# Reading a nanobody interface through its side chains

The target is a YopX protein domain-containing protein from Bacteroidota.

Target sequence: MSIDLTGKRVLRLTLSKKPFEVMVTGEKDFEHRKKGKWIESRLFDKKGNKRDYDLVLFFNGYGNDKPYFIVEYKGFEVYDKCVSLMSFYNGLTVDARIGDYIIQLGKILEIGNYDNRKHTSL

Starting nanobody, numbered sequentially along the chain: QLQLVETGGGLVKPGGSLRLSCVVSGFTSDSGLMAWVRQAPGKELEWVSSIFRDGDRTYYEDSVKGRFTISTDNAKNTLYLQMSSLKPEDTAVYYCARRLSRYSADYYWGQGTQVTVSS

Nothing here has been measured: all structures and effects on binding are a model's predictions.

## Design 1

The binder with lysine in place of Phe52, glutamate in place of Asp56 and glutamate in place of Arg102 is predicted to have sharply reduced affinity. In its parent, the starting nanobody, Phe52 rests on target Gly26 and Asp29, and Asp56 on target Lys107. Arg102 forms a salt bridge with target Asp29, so glutamate there probably turns attraction into repulsion. The variant has no reliable modelled position to confirm this.

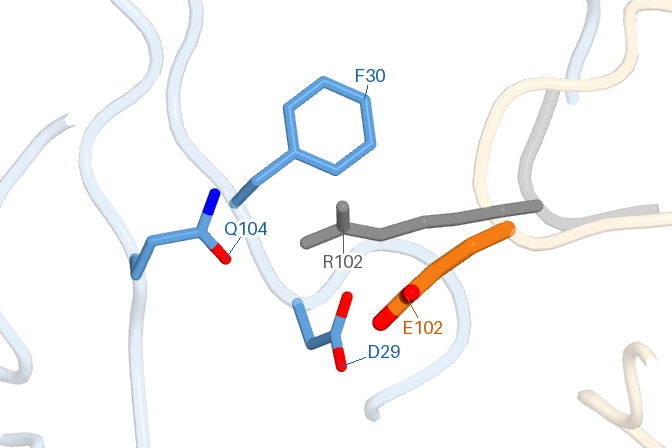
Glutamate in place of Arg102, with the old side chain gray, the new one orange, and target Asp29, Phe30 and Gln104 blue. In every panel, a dashed line is a polar contact in that particular model; the description keeps to bonds found in a majority of the models.

## Design 2

Should threonine in place of Tyr59 and leucine in place of Arg102 be adopted, the target is expected to be held far more weakly. No convincing complex emerges. Threonine is probably too small to cover target Thr25, Gly26 and Ile108 as Tyr59 does. Leucine can supply neither Arg102's salt bridge nor its hydrogen bond to target Gln104.

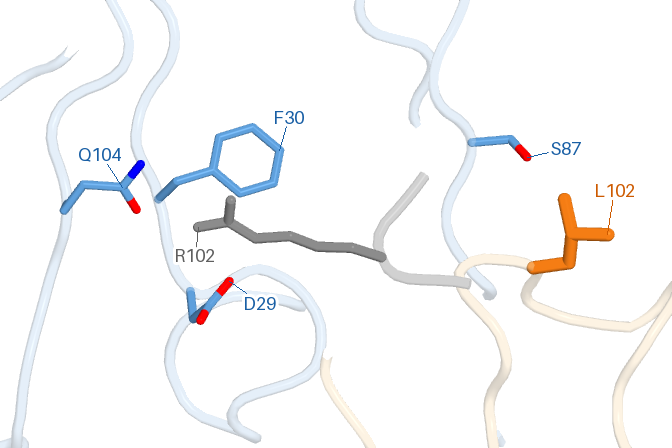
Leucine in place of Arg102, overlaid on the parent's pose near target Asp29, Phe30 and Gln104.

## Design 3

Introduced into the parent, threonine in place of Arg53 and lysine in place of Arg99 produce a large gain in predicted binding. Position 53, in the CDR2 loop, has no lasting target contact before or after. In CDR3, Arg99 pairs with target Glu27, touches Phe88 and hydrogen-bonds to the Ser87 backbone, while lysine simply lies against Glu27. These contacts don't explain the gain, and neither change can be credited alone. Both carry forward in the new parent.

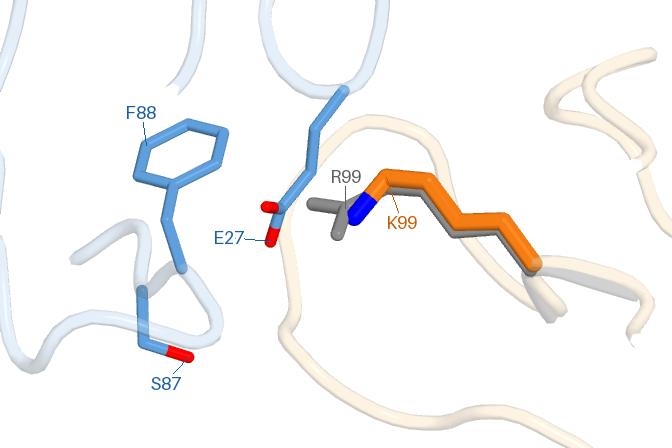
Lysine in place of Arg99, with target Glu27, Ser87 and Phe88.

## Design 4

With asparagine in place of Arg102 and leucine in place of Tyr107, the binder ends up binding far worse in the model. Its placement becomes uncertain. Short, neutral asparagine cannot replace the salt bridge to target Asp29, a likely cost, while leucine removes a ring that lay against target Glu27 and Leu122.

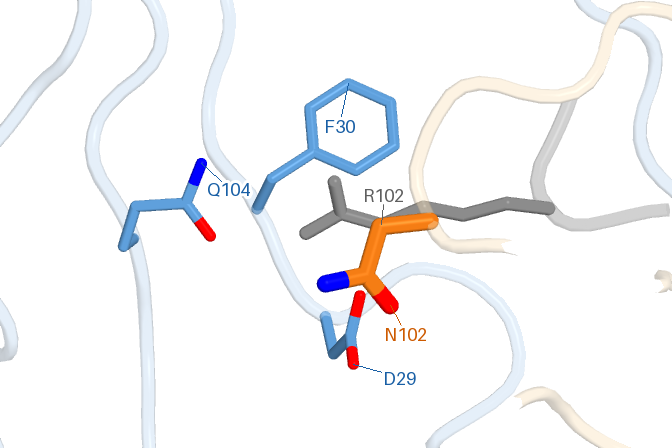
Asparagine in place of Arg102, with target Asp29, Phe30 and Gln104.

## Design 5

The variant with serine in place of Asp56 and phenylalanine in place of Arg57 is predicted to bind much less strongly. Asp56 only grazes target Lys107, whereas Arg57 forms a salt bridge with target Asp29 and lies against Gly106. Losing that positive charge seems the likelier problem, though the new contacts are unresolved.

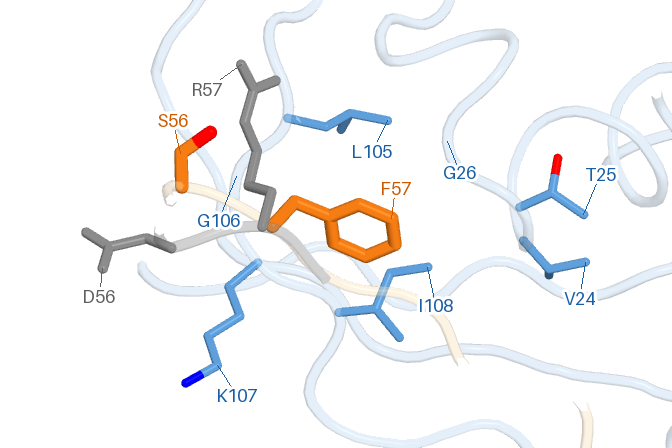
Serine in place of Asp56 and phenylalanine in place of Arg57, overlaid near target Gly106 and Lys107.

## Design 6

With tyrosine in place of Arg57 and threonine in place of Tyr103, affinity is estimated to be far below the parent's. The model settles on no clear arrangement. Arg57's charge is gone again, and threonine probably cannot fill the space where Tyr103 meets target Phe30 and Met86.

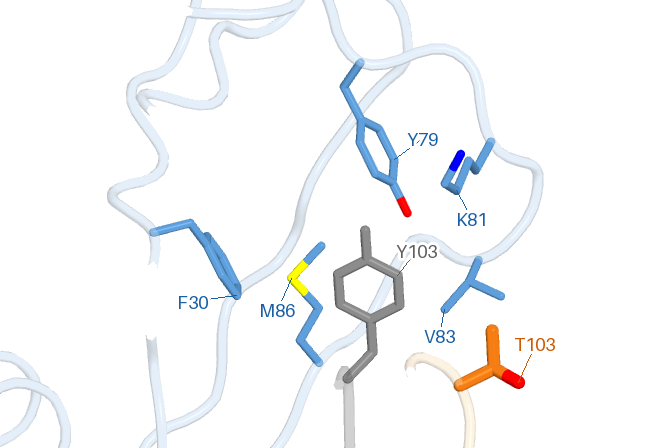
Threonine in place of Tyr103, overlaid near target Phe30, Tyr79 and Met86.

## Design 7

Leucine in place of Arg102, tryptophan in place of Tyr103 and valine in place of Ala105 are computed to be a strongly affinity-reducing combination. In the parent, Tyr103 and Ala105 both hydrogen-bond to target Ser87, backbone to backbone. Such pairing needs a close approach, which larger side chains may obstruct, and Arg102's charge is lost too. No dependable structure separates these possibilities.

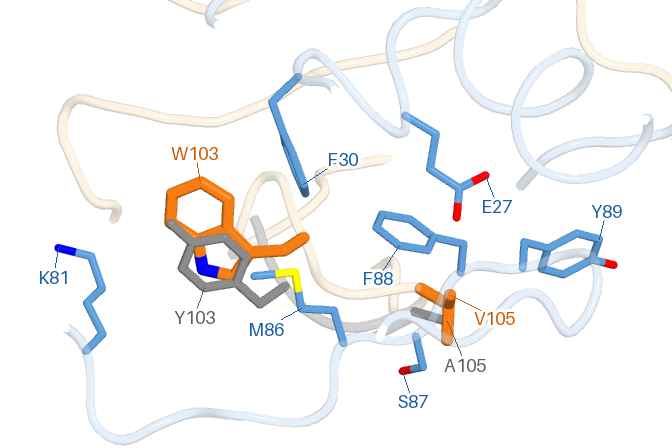
Tryptophan in place of Tyr103 and valine in place of Ala105, overlaid near target Met86, Ser87 and Phe88.

## Design 8

Should the binder take proline in place of Leu33, phenylalanine in place of Arg57 and phenylalanine in place of Tyr103, its predicted hold will be much weaker. Where it sits is unclear. Leu33, in CDR1, touches target Gly26, and proline might distort the binder's backbone there. Position 103 loses only a hydroxyl, but that subtle change cannot be judged alongside the loss of Arg57's salt bridge.

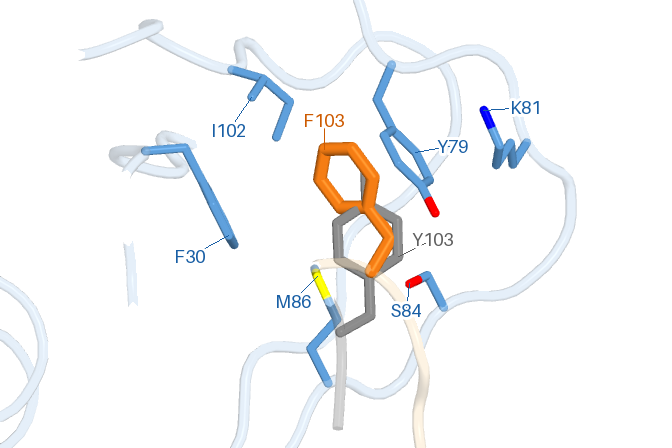
Phenylalanine in place of Tyr103, with target Phe30, Tyr79 and Met86.

## Design 9

Introduced into the parent, aspartate in place of Lys99 and leucine in place of Tyr107 produce a large loss in modelled binding. Both original residues lie against target Glu27. The variant cannot be placed with confidence, but aspartate would put a negative charge beside that glutamate, making repulsion a plausible cause.

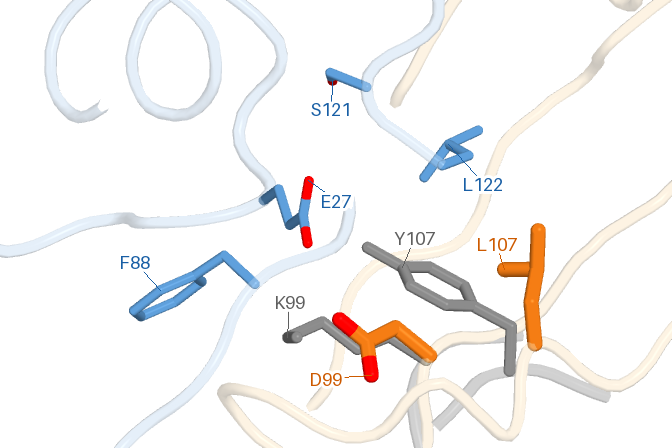
Aspartate in place of Lys99 and leucine in place of Tyr107, overlaid near target Glu27 and Leu122.

## Design 10

As for threonine in place of Phe52 and glutamate in place of Tyr107, the binder is expected to end up binding far worse. It finds no well-defined fit. Threonine removes the flat ring covering target Gly26 and Asp29, and glutamate may be repelled by target Glu27.

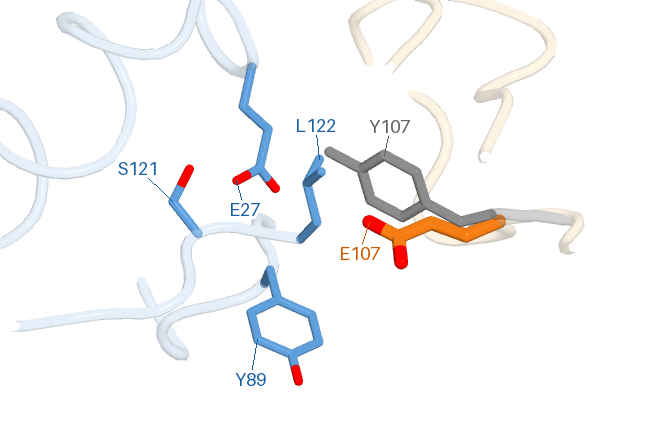
Glutamate in place of Tyr107, overlaid near target Glu27 and Leu122.

## Design 11

The variant with arginine in place of Tyr59 and lysine in place of Arg102 probably binds much less strongly, according to the model. Its contacts are undetermined. Arginine may be a poor substitute for a ring against target Thr25, Gly26 and Ile108. Lysine keeps the charge at 102 but lacks arginine's broad, branched tip, which may help engage target Asp29 and Gln104 together.

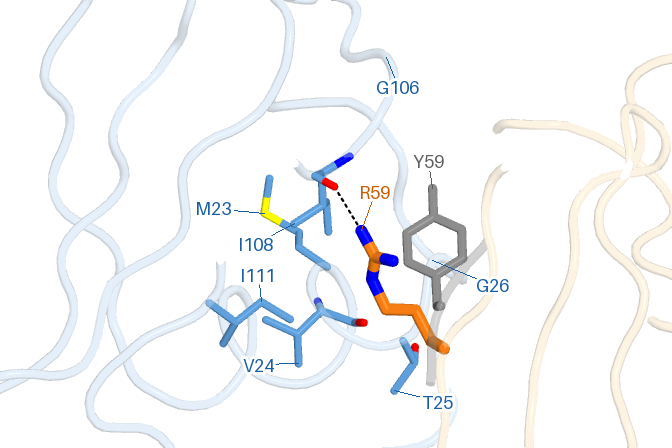
Arginine in place of Tyr59, with target Thr25, Gly26 and Ile108.

## Design 12

With glycine in place of Ser50, phenylalanine in place of Tyr59 and threonine in place of Ser104, estimated affinity is far lower than the parent's. Glycine removes the hydroxyl that bonds to the backbone of target Thr25, and position 59 loses its hydroxyl too. Either could matter more than Ser104, which merely brushes target Ser87, but the modelled complex is too uncertain to tell.

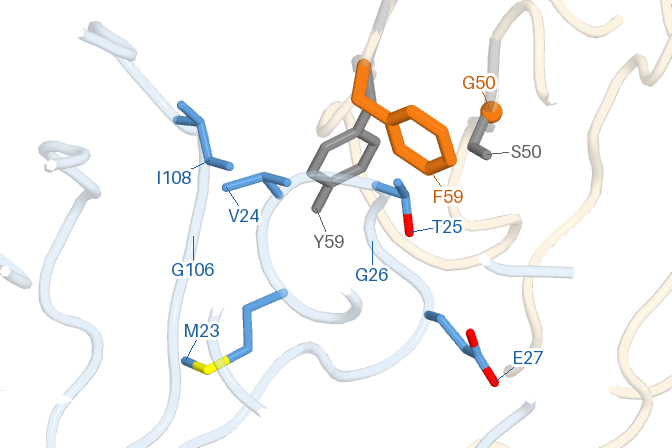
Glycine in place of Ser50 and phenylalanine in place of Tyr59, overlaid near target Thr25, Gly26 and Ile108.

## Design 13

Isoleucine in place of Phe52 and arginine in place of Lys99 are predicted to be strongly affinity-reducing together. Where phenylalanine covers target Gly26 and Asp29, isoleucine hardly reaches Gly26, suggesting that a flat ring suits this surface better than a branched chain. Arginine trades lysine's packing against target Glu27 for a hydrogen bond to its backbone and contact with Phe88. It also undoes part of design 3, so it may share the blame.

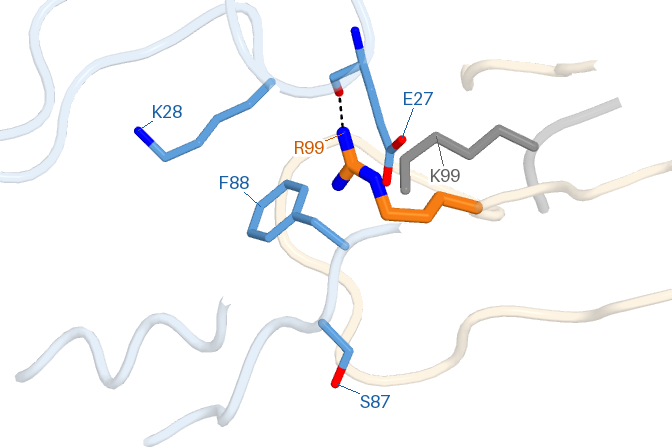
Arginine in place of Lys99, with target Glu27, Ser87 and Phe88.

## Design 14

Should threonine in place of Asp56, threonine in place of Ser104 and alanine in place of Tyr107 be adopted, the target is expected to be held more tightly. Position 56 gives up its faint contact with target Lys107, and position 104 still just brushes target Ser87. Alanine loses tyrosine's contact with target Glu27 and only grazes Leu122.

Elsewhere, binder Arg57 gains a hydrogen bond to the backbone of target Leu105, and binder Trp109 meets target Tyr89, while binder Val37 leaves target Leu122. Removing a bulky ring may let the interface settle differently, though no change is tested alone. All three carry forward in the new parent.

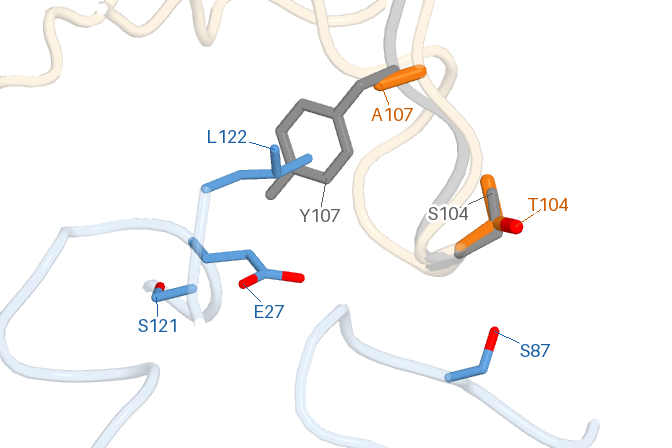
Threonine in place of Ser104 and alanine in place of Tyr107, with target Glu27, Ser87 and Leu122.

## Design 15

Introduced into this parent, isoleucine in place of Ser50 and leucine in place of Ala105 produce a steep loss in computed binding. Ser50 now hydrogen-bonds to the target backbone at Thr25 and Leu122, which isoleucine's side chain cannot do. Leucine may crowd the spot where Ala105 meets target Ser87 and Phe88, although no trustworthy structure shows this.

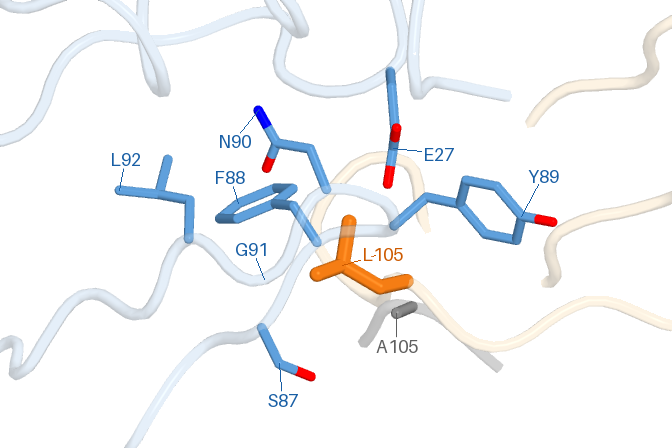
Leucine in place of Ala105, overlaid near target Ser87, Phe88 and Tyr89.

## Design 16

With threonine in place of Leu33, aspartate in place of Arg57 and leucine in place of Tyr59, predicted binding ends up far worse. The binder has no settled orientation. Aspartate would face target Asp29 with a like charge. The other changes may thin the packing on target Thr25, Gly26 and Glu27.

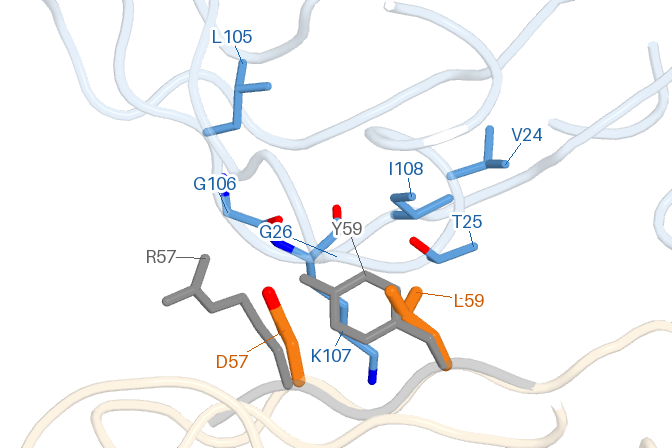
Aspartate in place of Arg57 and leucine in place of Tyr59, overlaid near target Thr25, Gly106 and Ile108.

## Design 17

The variant with tryptophan in place of Ser50 and isoleucine in place of Ala105 is expected to bind far less strongly. The model offers no firm placement. Both original residues are small and hydrogen-bond to the target's backbone, so added bulk probably holds the surfaces apart, as it may in design 15.

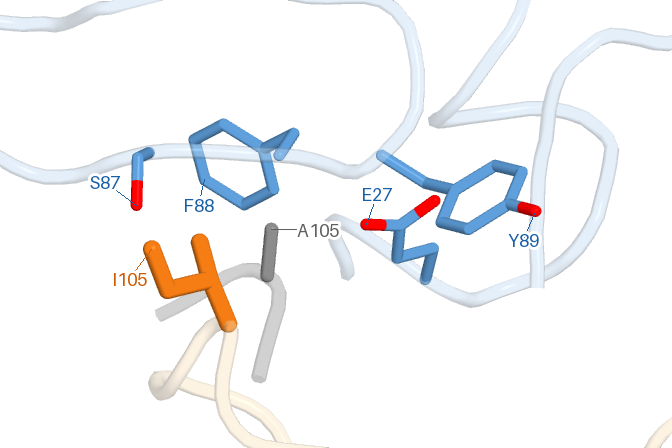
Isoleucine in place of Ala105, overlaid near target Ser87 and Phe88.

## Design 18

With valine in place of Leu33, phenylalanine in place of Arg57 and tyrosine in place of Ala107, affinity is estimated to be much lower than the parent's. The bound geometry is uncertain. Phenylalanine cannot reproduce Arg57's polar links to target Asp29 and Leu105, valine may fall short of target Gly26 and Glu27, and tyrosine restores the bulk removed in design 14.

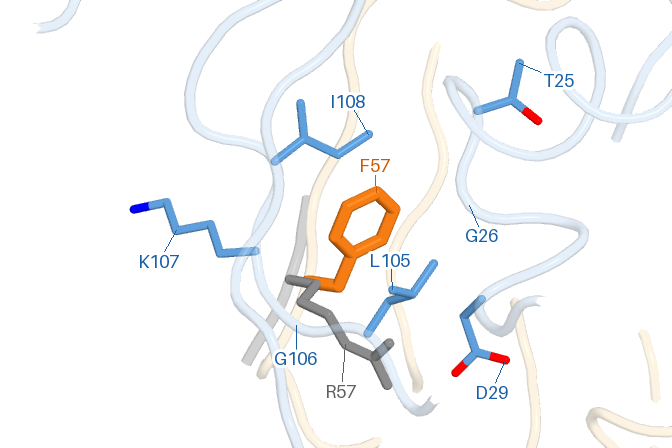
Phenylalanine in place of Arg57, overlaid near target Asp29, Leu105 and Gly106.

## What this target wants

Design 14 ranks best overall, with predicted binding far better than the start's. It carries Thr53, Thr56, Lys99, Thr104 and Ala107.

Final sequence: QLQLVETGGGLVKPGGSLRLSCVVSGFTSDSGLMAWVRQAPGKELEWVSSIFTDGTRTYYEDSVKGRFTISTDNAKNTLYLQMSSLKPEDTAVYYCARKLSRYTADAYWGQGTQVTVSS

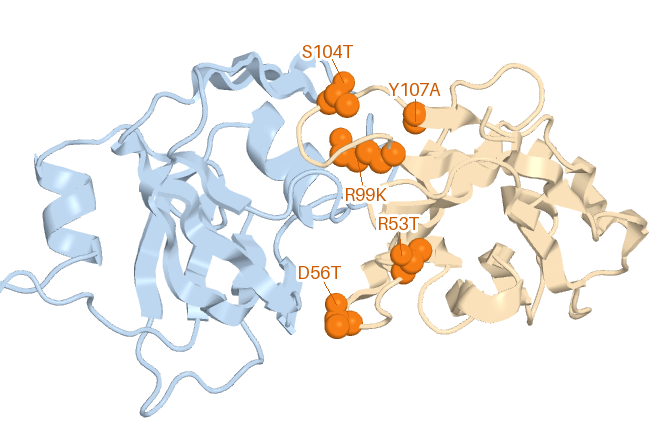
The final complex, with the target pale blue, the binder pale orange and side chains that differ from the start as orange spheres.

Every design combines changes, so preferences at single positions are inferences. The predictions favor positive charge facing the target's acidic loop: binder Arg57 and Arg102 at target Asp29, and binder Lys99, which forms a salt bridge with target Glu27 in the final complex. Every design that replaces Arg57 or Arg102 fares far worse, even one with lysine at 102.

They also favor broad packing surfaces. Binder Leu33, Phe52 and Tyr59 cover the loop around target Gly26, and binder Tyr103 lies on target Phe30 and Met86. The binder's framework contributes Trp47 and Trp109 around target Leu122, and Glu61 paired with target Arg117, though these positions are never varied.

Where the binder meets the target's backbone, the predictions favor small residues: Ser50 with its hydroxyl at target Thr25, and Ala105 at target Ser87. Binder position 107 needs no ring. The things to avoid in the binder are bulk at 50 and 105, loss of the rings at 52, 59 and 103, and acidic side chains facing target Glu27 or Asp29.